# A nanobody against a Gluconobacter UrcA family protein

The target was a UrcA family protein from Gluconobacter, possibly a single domain of it. Its site lay on helices, where aromatic side chains mingled with polar and charged ones.

Target sequence: MIRFSTLLLCALSTASLALPLQAADAAPTGIGTSSTEIDLSSLDLTATRDWTIANQKIARASHAVCQKLIQDNWLPDTEAADCEQDAFSRAHEDLYALRDQQRTLHQSGHQNGHVLLALSAGK

Starting nanobody: QVQLQESGGGLVQAGGSLRLSCAASGSILGPIFVTWYRQAPGKQREWVATMFIDGHDDYASSVEGRFTLSRDNAKNTVYLQMNSLKPEDTAVYYCNLDTFPGDYWGQGTQVTVSS

Computed backbone of the complex, before any changes:
């Protein structure tokens, strides 16, 4: 009858340090941070139409992550534009790198794999 | 509400130049990108060029090296400089501003390139 304090083994193995970064619809969970993942697997970034779509996706995600910080009072609304530009610029560099990688794969006859692009804002 | 006005179109001979303007009215907070499209008679609207806020510019292969984007933030205006124009550049040119909460289009400006 005395050993019940050791029964905390319903250990919520959801070690949540970075778990909020797992696959929510632009749902940030970090303290003072906001992040999302953008699935680009269906896009051929070397094709003009798909390149435009990919840029629209990262632009909208940049807005969403920064608006989440404002809504949660981590960012004043006067800093929205700088937040969005910074988030977009980092993701945009990654998007160019992904396009270069796809260009190389197409030249070697390989198909594109599963492509996720992480986008974040905050500190 | 944001309104966009394209201008600078006209009739020009092949090899000539035009500069299109896309002026925004209303309160616009730093759009992430501004895009030019064009539509020739009987064709679908096609992408021409995109200016990104981070300093990248992308161009359709059919216009790369001939068309150049620039911006005047004081006038809230984006420019498309079109050099070495060809008859196949004949179209109505539209600017598009993709920003939250919406996407905004101008009325278009006609460009006609005679051979």
């Amino acid at each position: 009858m005395i050993r019940f304090s050791t029964l905390l083994l319903c250990a919520l193995s959801t070690a949540s340090l970075a778990l909020p970064l797992q696959a929510a619809d632009a749902a940030p969970t970090g303290i003072g941070t906001s992040s999302t993942e953008i699935d680009l697997s269906s896009l051929d970034l070397t094709a003009t139409r798909d390149w435009t779509i990919a840029n629209q996706k990262i632009a909208r995600a940049s807005h969403a992550v920064c608006q989440k910080l404002i809504q949660d009072n981590w960012l004043p609304d006067t800093e929205a534009a700088d937040c969005e530009q910074d988030a977009f610029s980092r993701a945009h560099e990654d998007l160019y790198a992904l396009r270069d990688q796809q260009r190389t794969l197409h030249q070697s006859g390989h198909q594109n794999g599963h492509v996720l692009l992480a986008l974040s804002a905050g500190k | 509400q944001v309104q966009l006005q394209e201008s600078g179109g006209g009739l020009v001979q092949a090899g000539g130049s035009l500069r299109l303007s896309c002026a925004a009215s209303g309160s616009i907070l730093g759009p992430i990108f501004v895009t030019w499209y064009r539509q020739a008679p009987g064709k679908q609207r096609e992408w021409v060029a995109t200016m990104f806020i981070d300093g990248h510019d992308d161009y359709a292969s059919s216009v790369e090296g001939r068309f150049t984007l620039s911006r005047d933030n004081a006038k809230n205006t984006v420019y498309l400089q079109m050099n070495s124009l060809k008859p196949e550049d004949t179209a109505v040119y539209y600017c598009n501003l993709d920003t939250f909460p919406g996407d905004y289009w101008g009325q278009g400006t006609q460009v006609t390139v005679s051979s």

All structures and effects on binding described here were computed, and none was measured. Residues are numbered sequentially along each chain, without an antibody numbering scheme. Mutations always refer to the binder, and each candidate was made from the best design so far.

## CDR2 and the flanking loops

In the Asp54Asn variant, the predicted bond with the target was weaker than in the starting design. Asp54 in CDR2 had rested against the target's Phe88, Ser89 and His92, hydrogen-bonding to the histidine. The variant could not be placed reliably. Asparagine is similar in size but neutral, so the charge may have mattered.

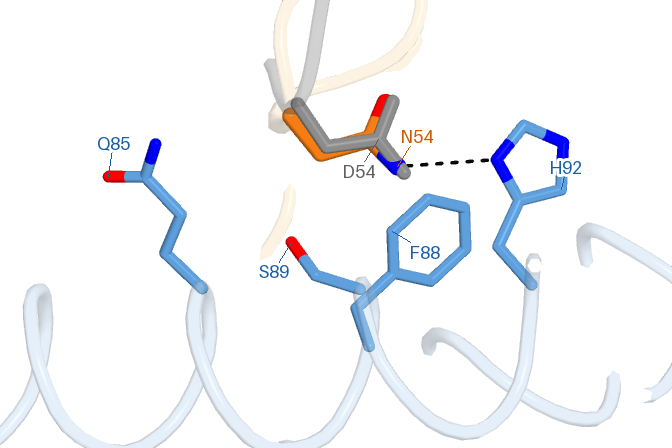
Asp54Asn near target Phe88, Ser89 and His92, with the old side chain gray, the new one orange and target residues blue. The close-ups each come from a single predicted structure, whose polar contacts are dashed; the description keeps to bonds found in a majority of the models.

For Phe33Pro + Phe52Arg, predicted binding deteriorated sharply. Phe33 in CDR1 had covered target Gln56 and Ala59, and Phe52 in CDR2 had covered target Asn55, Phe88 and His92. No dependable complex emerged. Losing both rings plausibly removed much nonpolar packing, though neither mutation could be blamed individually.

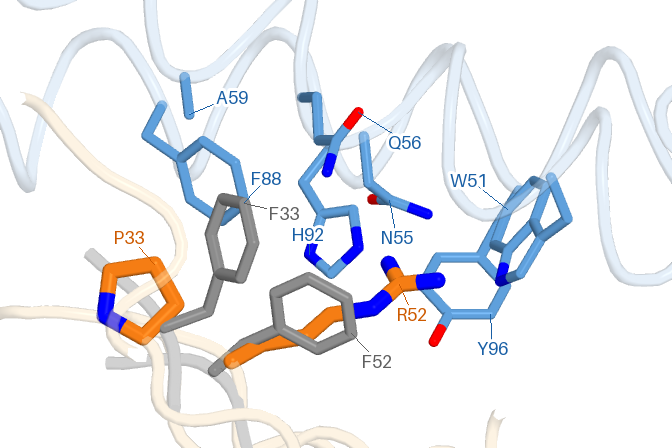
Phe33Pro + Phe52Arg laid onto the earlier pose, near target Asn55, Gln56, Ala59, Phe88 and His92.

Asp98Phe made the binder bind better in the prediction. Asp98 in CDR3 had only grazed target Gln56 and Arg60, whereas phenylalanine packed against both and Ala59. A ring probably suited the alanine methyl and the aliphatic stems of its neighbours. This became the best design so far.

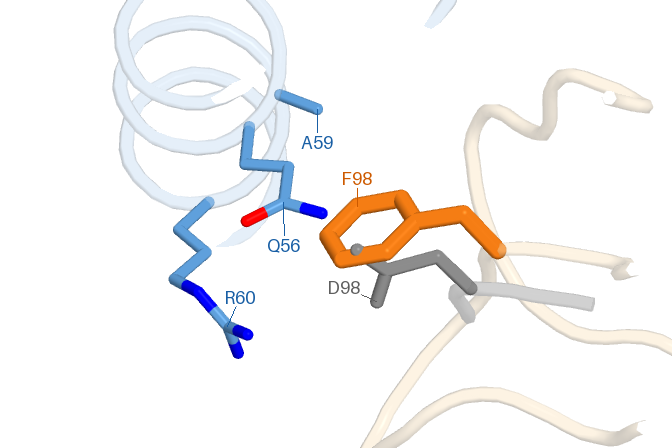
Asp98Phe beside target Gln56, Ala59 and Arg60.

With Asp58Glu, the modelled bond was far weaker than in the best design so far. Asp58 in CDR2 had hydrogen-bonded to target Trp51 and Tyr96, and the variant had no trustworthy pose. The charge was unchanged, suggesting that the extra methylene disturbed the geometry in this design.

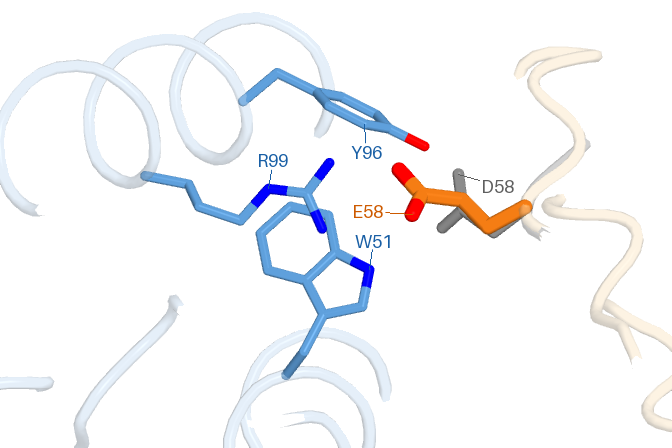
Asp58Glu laid onto the earlier pose, near target Trp51, Tyr96 and Arg99.

For Asp58Glu + Phe98Met, computed binding deteriorated greatly. The pair replaced the aspartate bonded to target Trp51 and Tyr96 and the ring lying over target Gln56, Ala59 and Arg60, leaving the placement uncertain. Since Asp58Glu alone had done likewise, little could be learned about methionine.

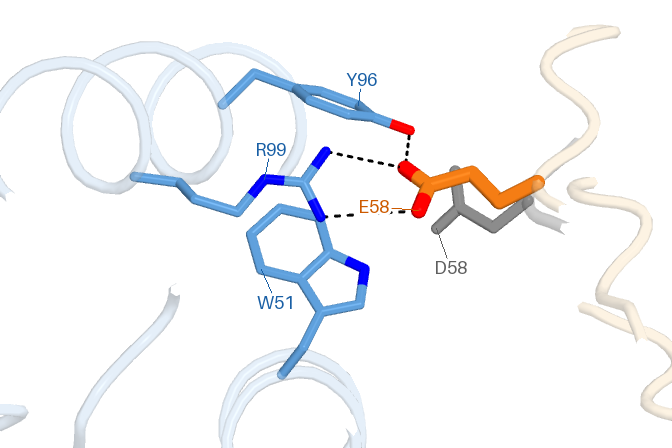
Asp58Glu near target Trp51, Tyr96 and Arg99.

Asp54Trp + His56Met + Phe100His was predicted to make the binder bind far worse. Trp54 lay against target Gln85 and Phe88, giving up the hydrogen bond to His92. Met56 kept target His92 but lost Tyr96. In CDR3, His100 kept target His63 and exchanged Ala59 and Arg60 for Glu84. The binder's Ile53 also left target Gln85. The new contacts apparently did not repay these losses.

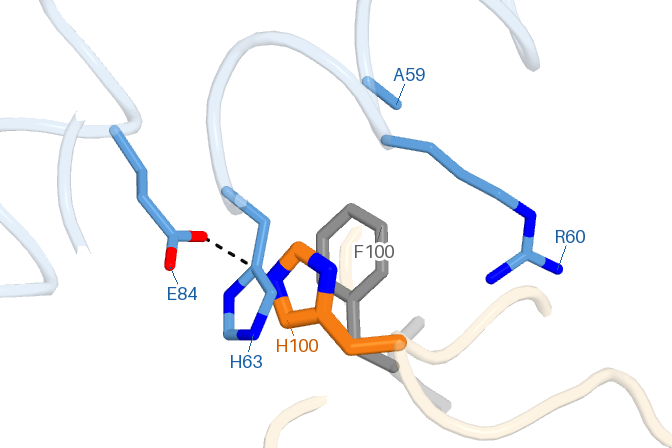
Phe100His among target Ala59, Arg60, His63 and Glu84.

## The CDR1 loop

In the Ile32Ala variant, the predicted bond was about as strong as in the best design so far. Ile32 had touched the target in the starting complex, but had no consistent contact in the Phe98 design, and neither did alanine. Trimming it seemingly cost little, and the mutation was not kept.

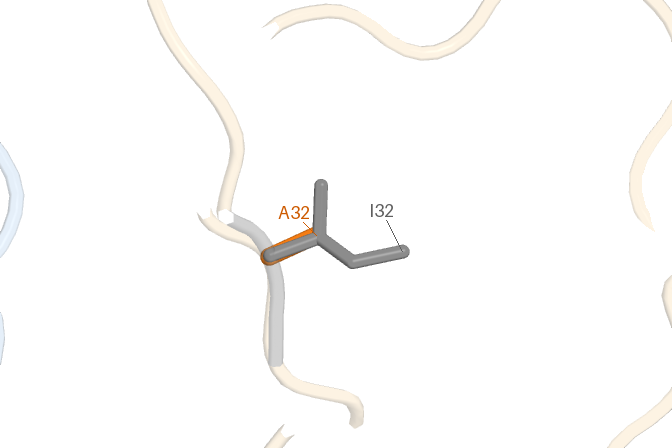
Ile32Ala, with no target residue close enough to be drawn.

For Gly30Ser, predicted binding improved. Neither residue touched the target consistently, so direct contacts did not explain the gain, although serine may have restrained the loop. Ser30 was carried forward with Phe98.

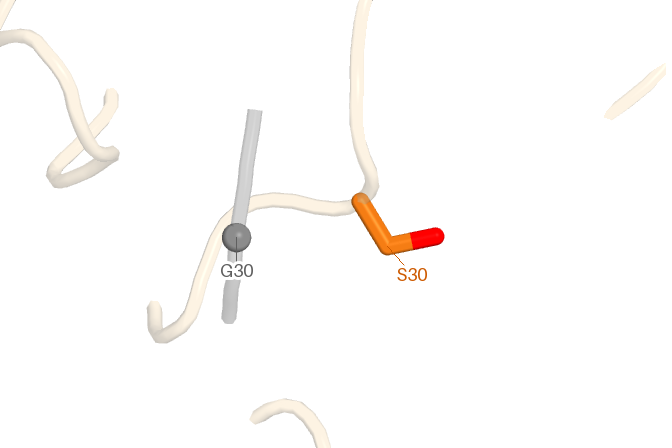
Gly30Ser, with the old binder laid onto the new pose and no target residue near enough to draw.

## The rings of CDR2 and CDR3

His56Tyr + Phe98Val + Phe100Tyr made the modelled binding far worse. His56 had packed against target His92 and Tyr96 and hydrogen-bonded to Glu93. The two phenylalanines had shared target Ala59 and Arg60, with Phe100 also reaching His63. No reliable pose remained. Reduced coverage from valine or awkwardly placed hydroxyls could have been responsible.

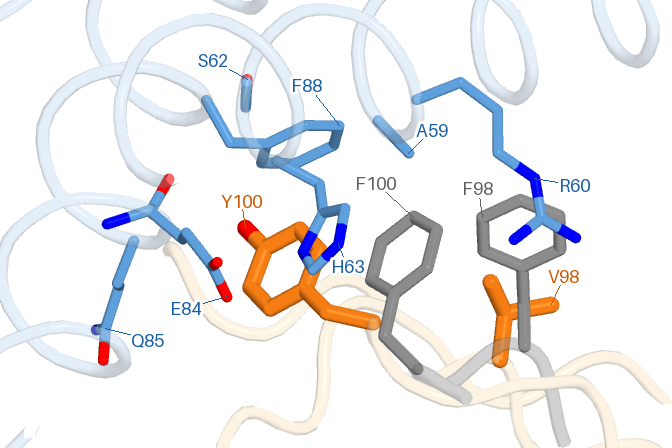
Phe98Val and Phe100Tyr near target Ala59, Arg60, His63, Glu84 and Phe88.

In the His56Ile + Asp58Met + Phe98Tyr variant, the computed bond was much weaker than in the best design so far. Its position on the target was unresolved. Isoleucine and methionine could not reproduce the hydrogen bonds to target Glu93, Trp51 and Tyr96, while tyrosine added a hydroxyl to the ring over Ala59. Their separate effects were unknown.

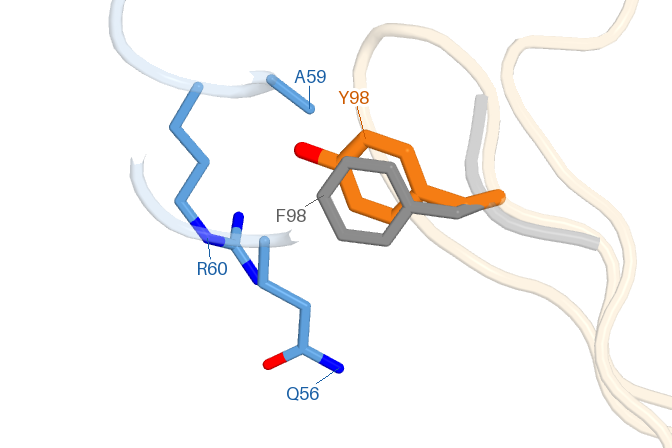
Phe98Tyr laid onto the earlier pose, beside target Gln56, Ala59 and Arg60.

## Position 32 and its surroundings

For Ile32Ala, now in the Ser30 design, predicted binding deteriorated steeply. Here Ile32 had packed against target Ala59 and Phe88. Alanine held neither, and the binder's Phe100 also lost Ala59. The cost of this truncation seemed to depend on whether the pose engaged the isoleucine.

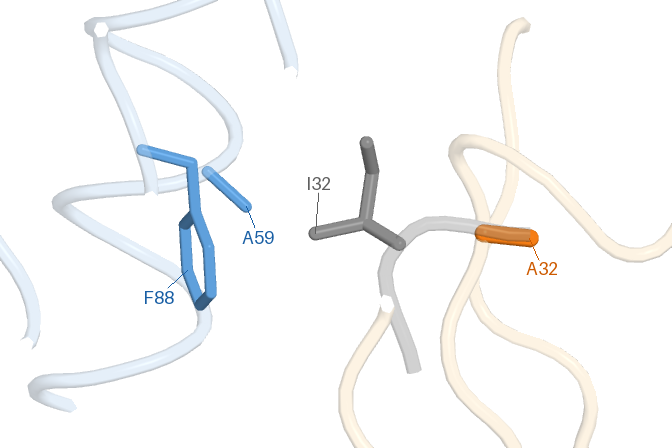
Ile32Ala beside target Ala59 and Phe88.

Ile32Ala + Asp58Glu made the binder bind worse in the model. Ala32 only brushed target Ala59, which the binder's Phe100 again lost. Glu58 gave up target Trp51, but packed and hydrogen-bonded with Tyr96 and formed a salt bridge with Arg99. The binder's Asp54 gained target Phe88. The decline was milder than with Ile32Ala alone, so glutamate could apparently be accommodated in some settings.

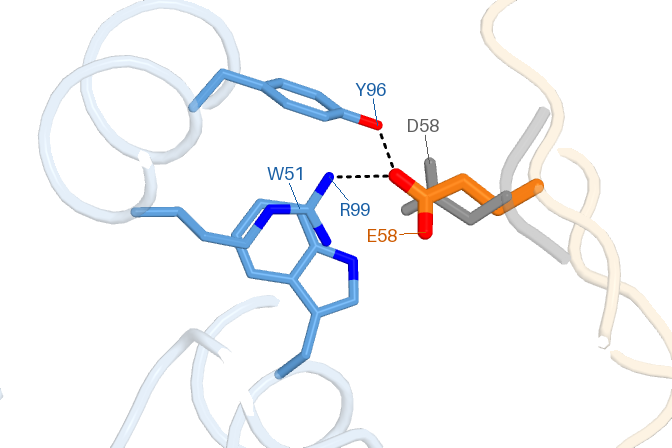
Asp58Glu among target Trp51, Tyr96 and Arg99.

With Ile32Arg, the predicted bond was weaker than in the best design so far. Arginine traded packing against target Ala59 and Phe88 for a salt bridge with Glu84. The binder's Phe33 picked up both vacated residues, and its Asp54 reached Phe88. The ion pair perhaps did not offset the cost of desolvating the charges.

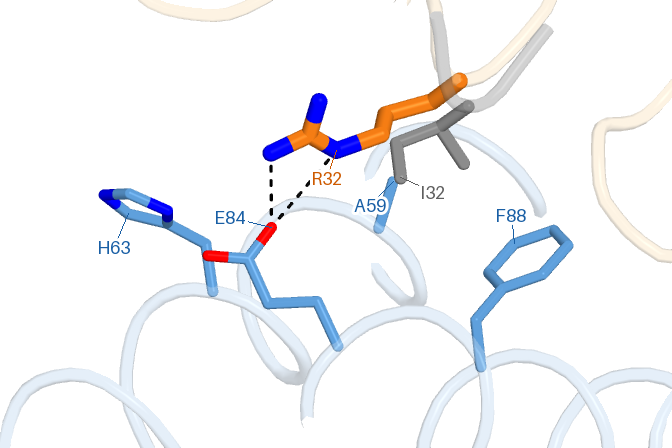
Ile32Arg near target Ala59, His63, Glu84 and Phe88.

For Ile28Thr + Ile32Ala + Pro101Ser, computed binding improved, and the pose shifted. Position 28 had no stable contact before or after, and Ala32 lost target Ala59 and Phe88, which the binder's Phe33 took over. In CDR3, Ser101 packed against target His63, where proline had made no lasting contact. Framework Trp47 gained target Arg49, while the binder's Phe52 left Phe88 and His92 and its Ile53 left Gln85. The rearrangement may have made isoleucine dispensable. All three mutations were kept, with none individually credited.

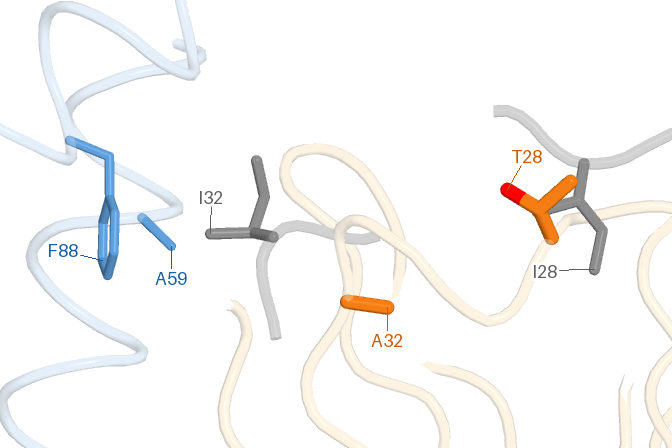
Ile28Thr and Ile32Ala, with target Ala59 and Phe88.

## CDR1 and CDR2 around target Phe88 and His92

Val34Thr + His56Ile was predicted to make the binder bind better. Position 34 in CDR1 had no regular target contact either way. His56 had by now only skimmed target Trp51 and Tyr96, whereas isoleucine packed against His92 and Tyr96. The binder's Phe52 regained target Phe88 and His92, and Ala32 reached Phe88. Contacts with target Ala59 (from Phe33), Arg49 (from Trp47) and Thr52 (from Thr50) disappeared. A branched hydrocarbon plausibly suited the target's rings, though Thr34 may also have contributed. Both were kept.

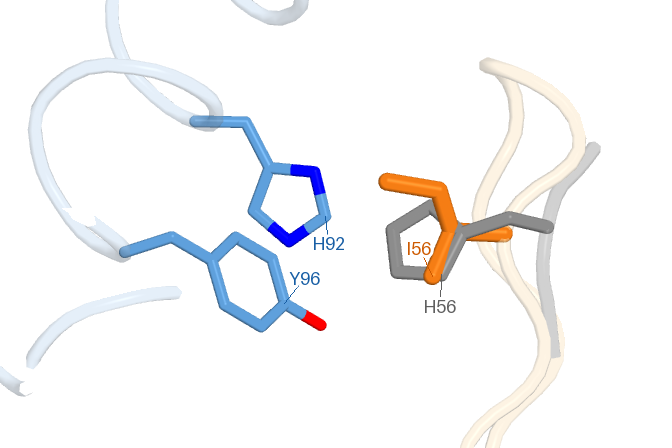
His56Ile beside target His92 and Tyr96, with the old binder laid onto the new pose.

In the Pro31Ala variant, the modelled bond was far weaker than in the best design so far. Neither residue contacted the target steadily, yet the binder's Ala32 lost target Phe88 and its Phe98 lost Ala59, which Phe33 picked up. Proline's rigidity had probably helped position CDR1.

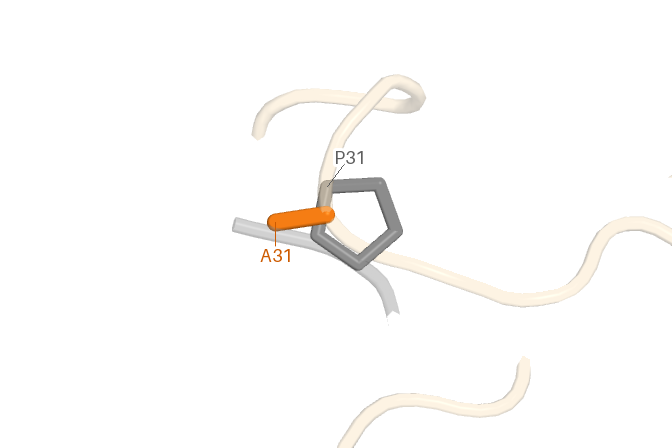
Pro31Ala, with no target residue within drawing range.

## The whole interface

The best design overall carried Ile28Thr + Gly30Ser + Ile32Ala + Val34Thr + His56Ile + Asp98Phe + Pro101Ser. Its complex was modelled with confidence, and it was predicted to bind far better than the start.

Final nanobody: QVQLQESGGGLVQAGGSLRLSCAASGSTLSPAFTTWYRQAPGKQREWVATMFIDGIDDYASSVEGRFTLSRDNAKNTVYLQMNSLKPEDTAVYYCNLFTFSGDYWGQGTQVTVSS

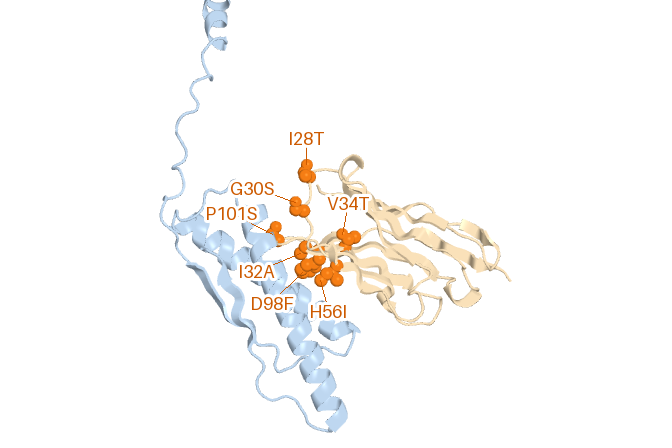
The final complex, with the target pale blue, the binder pale orange and side chains differing from the start as orange spheres.

The predictions favored nonpolar coverage of the target's helices. The binder's Phe33, Phe52, Ile53 and Phe100 surrounded target Phe88, Ile56 met His92 and Tyr96, and Phe98 covered Gln56, Ala59 and Arg60. Of these, only Phe98 was shown to help as a single mutation. Among polar contacts, they favored aspartates at binder positions 54 and 58, hydrogen-bonded to target His92 and Tyr96, alongside CDR3 backbone hydrogen bonds to Arg60.

The predictions also favored Ser30 and Pro31, probably for loop shape, while position 32 needed isoleucine's bulk only in some poses. They argued against neutralizing Asp54, lengthening Asp58 in isolation, replacing Phe33 and Phe52 together, or exchanging packing at position 32 for a salt bridge.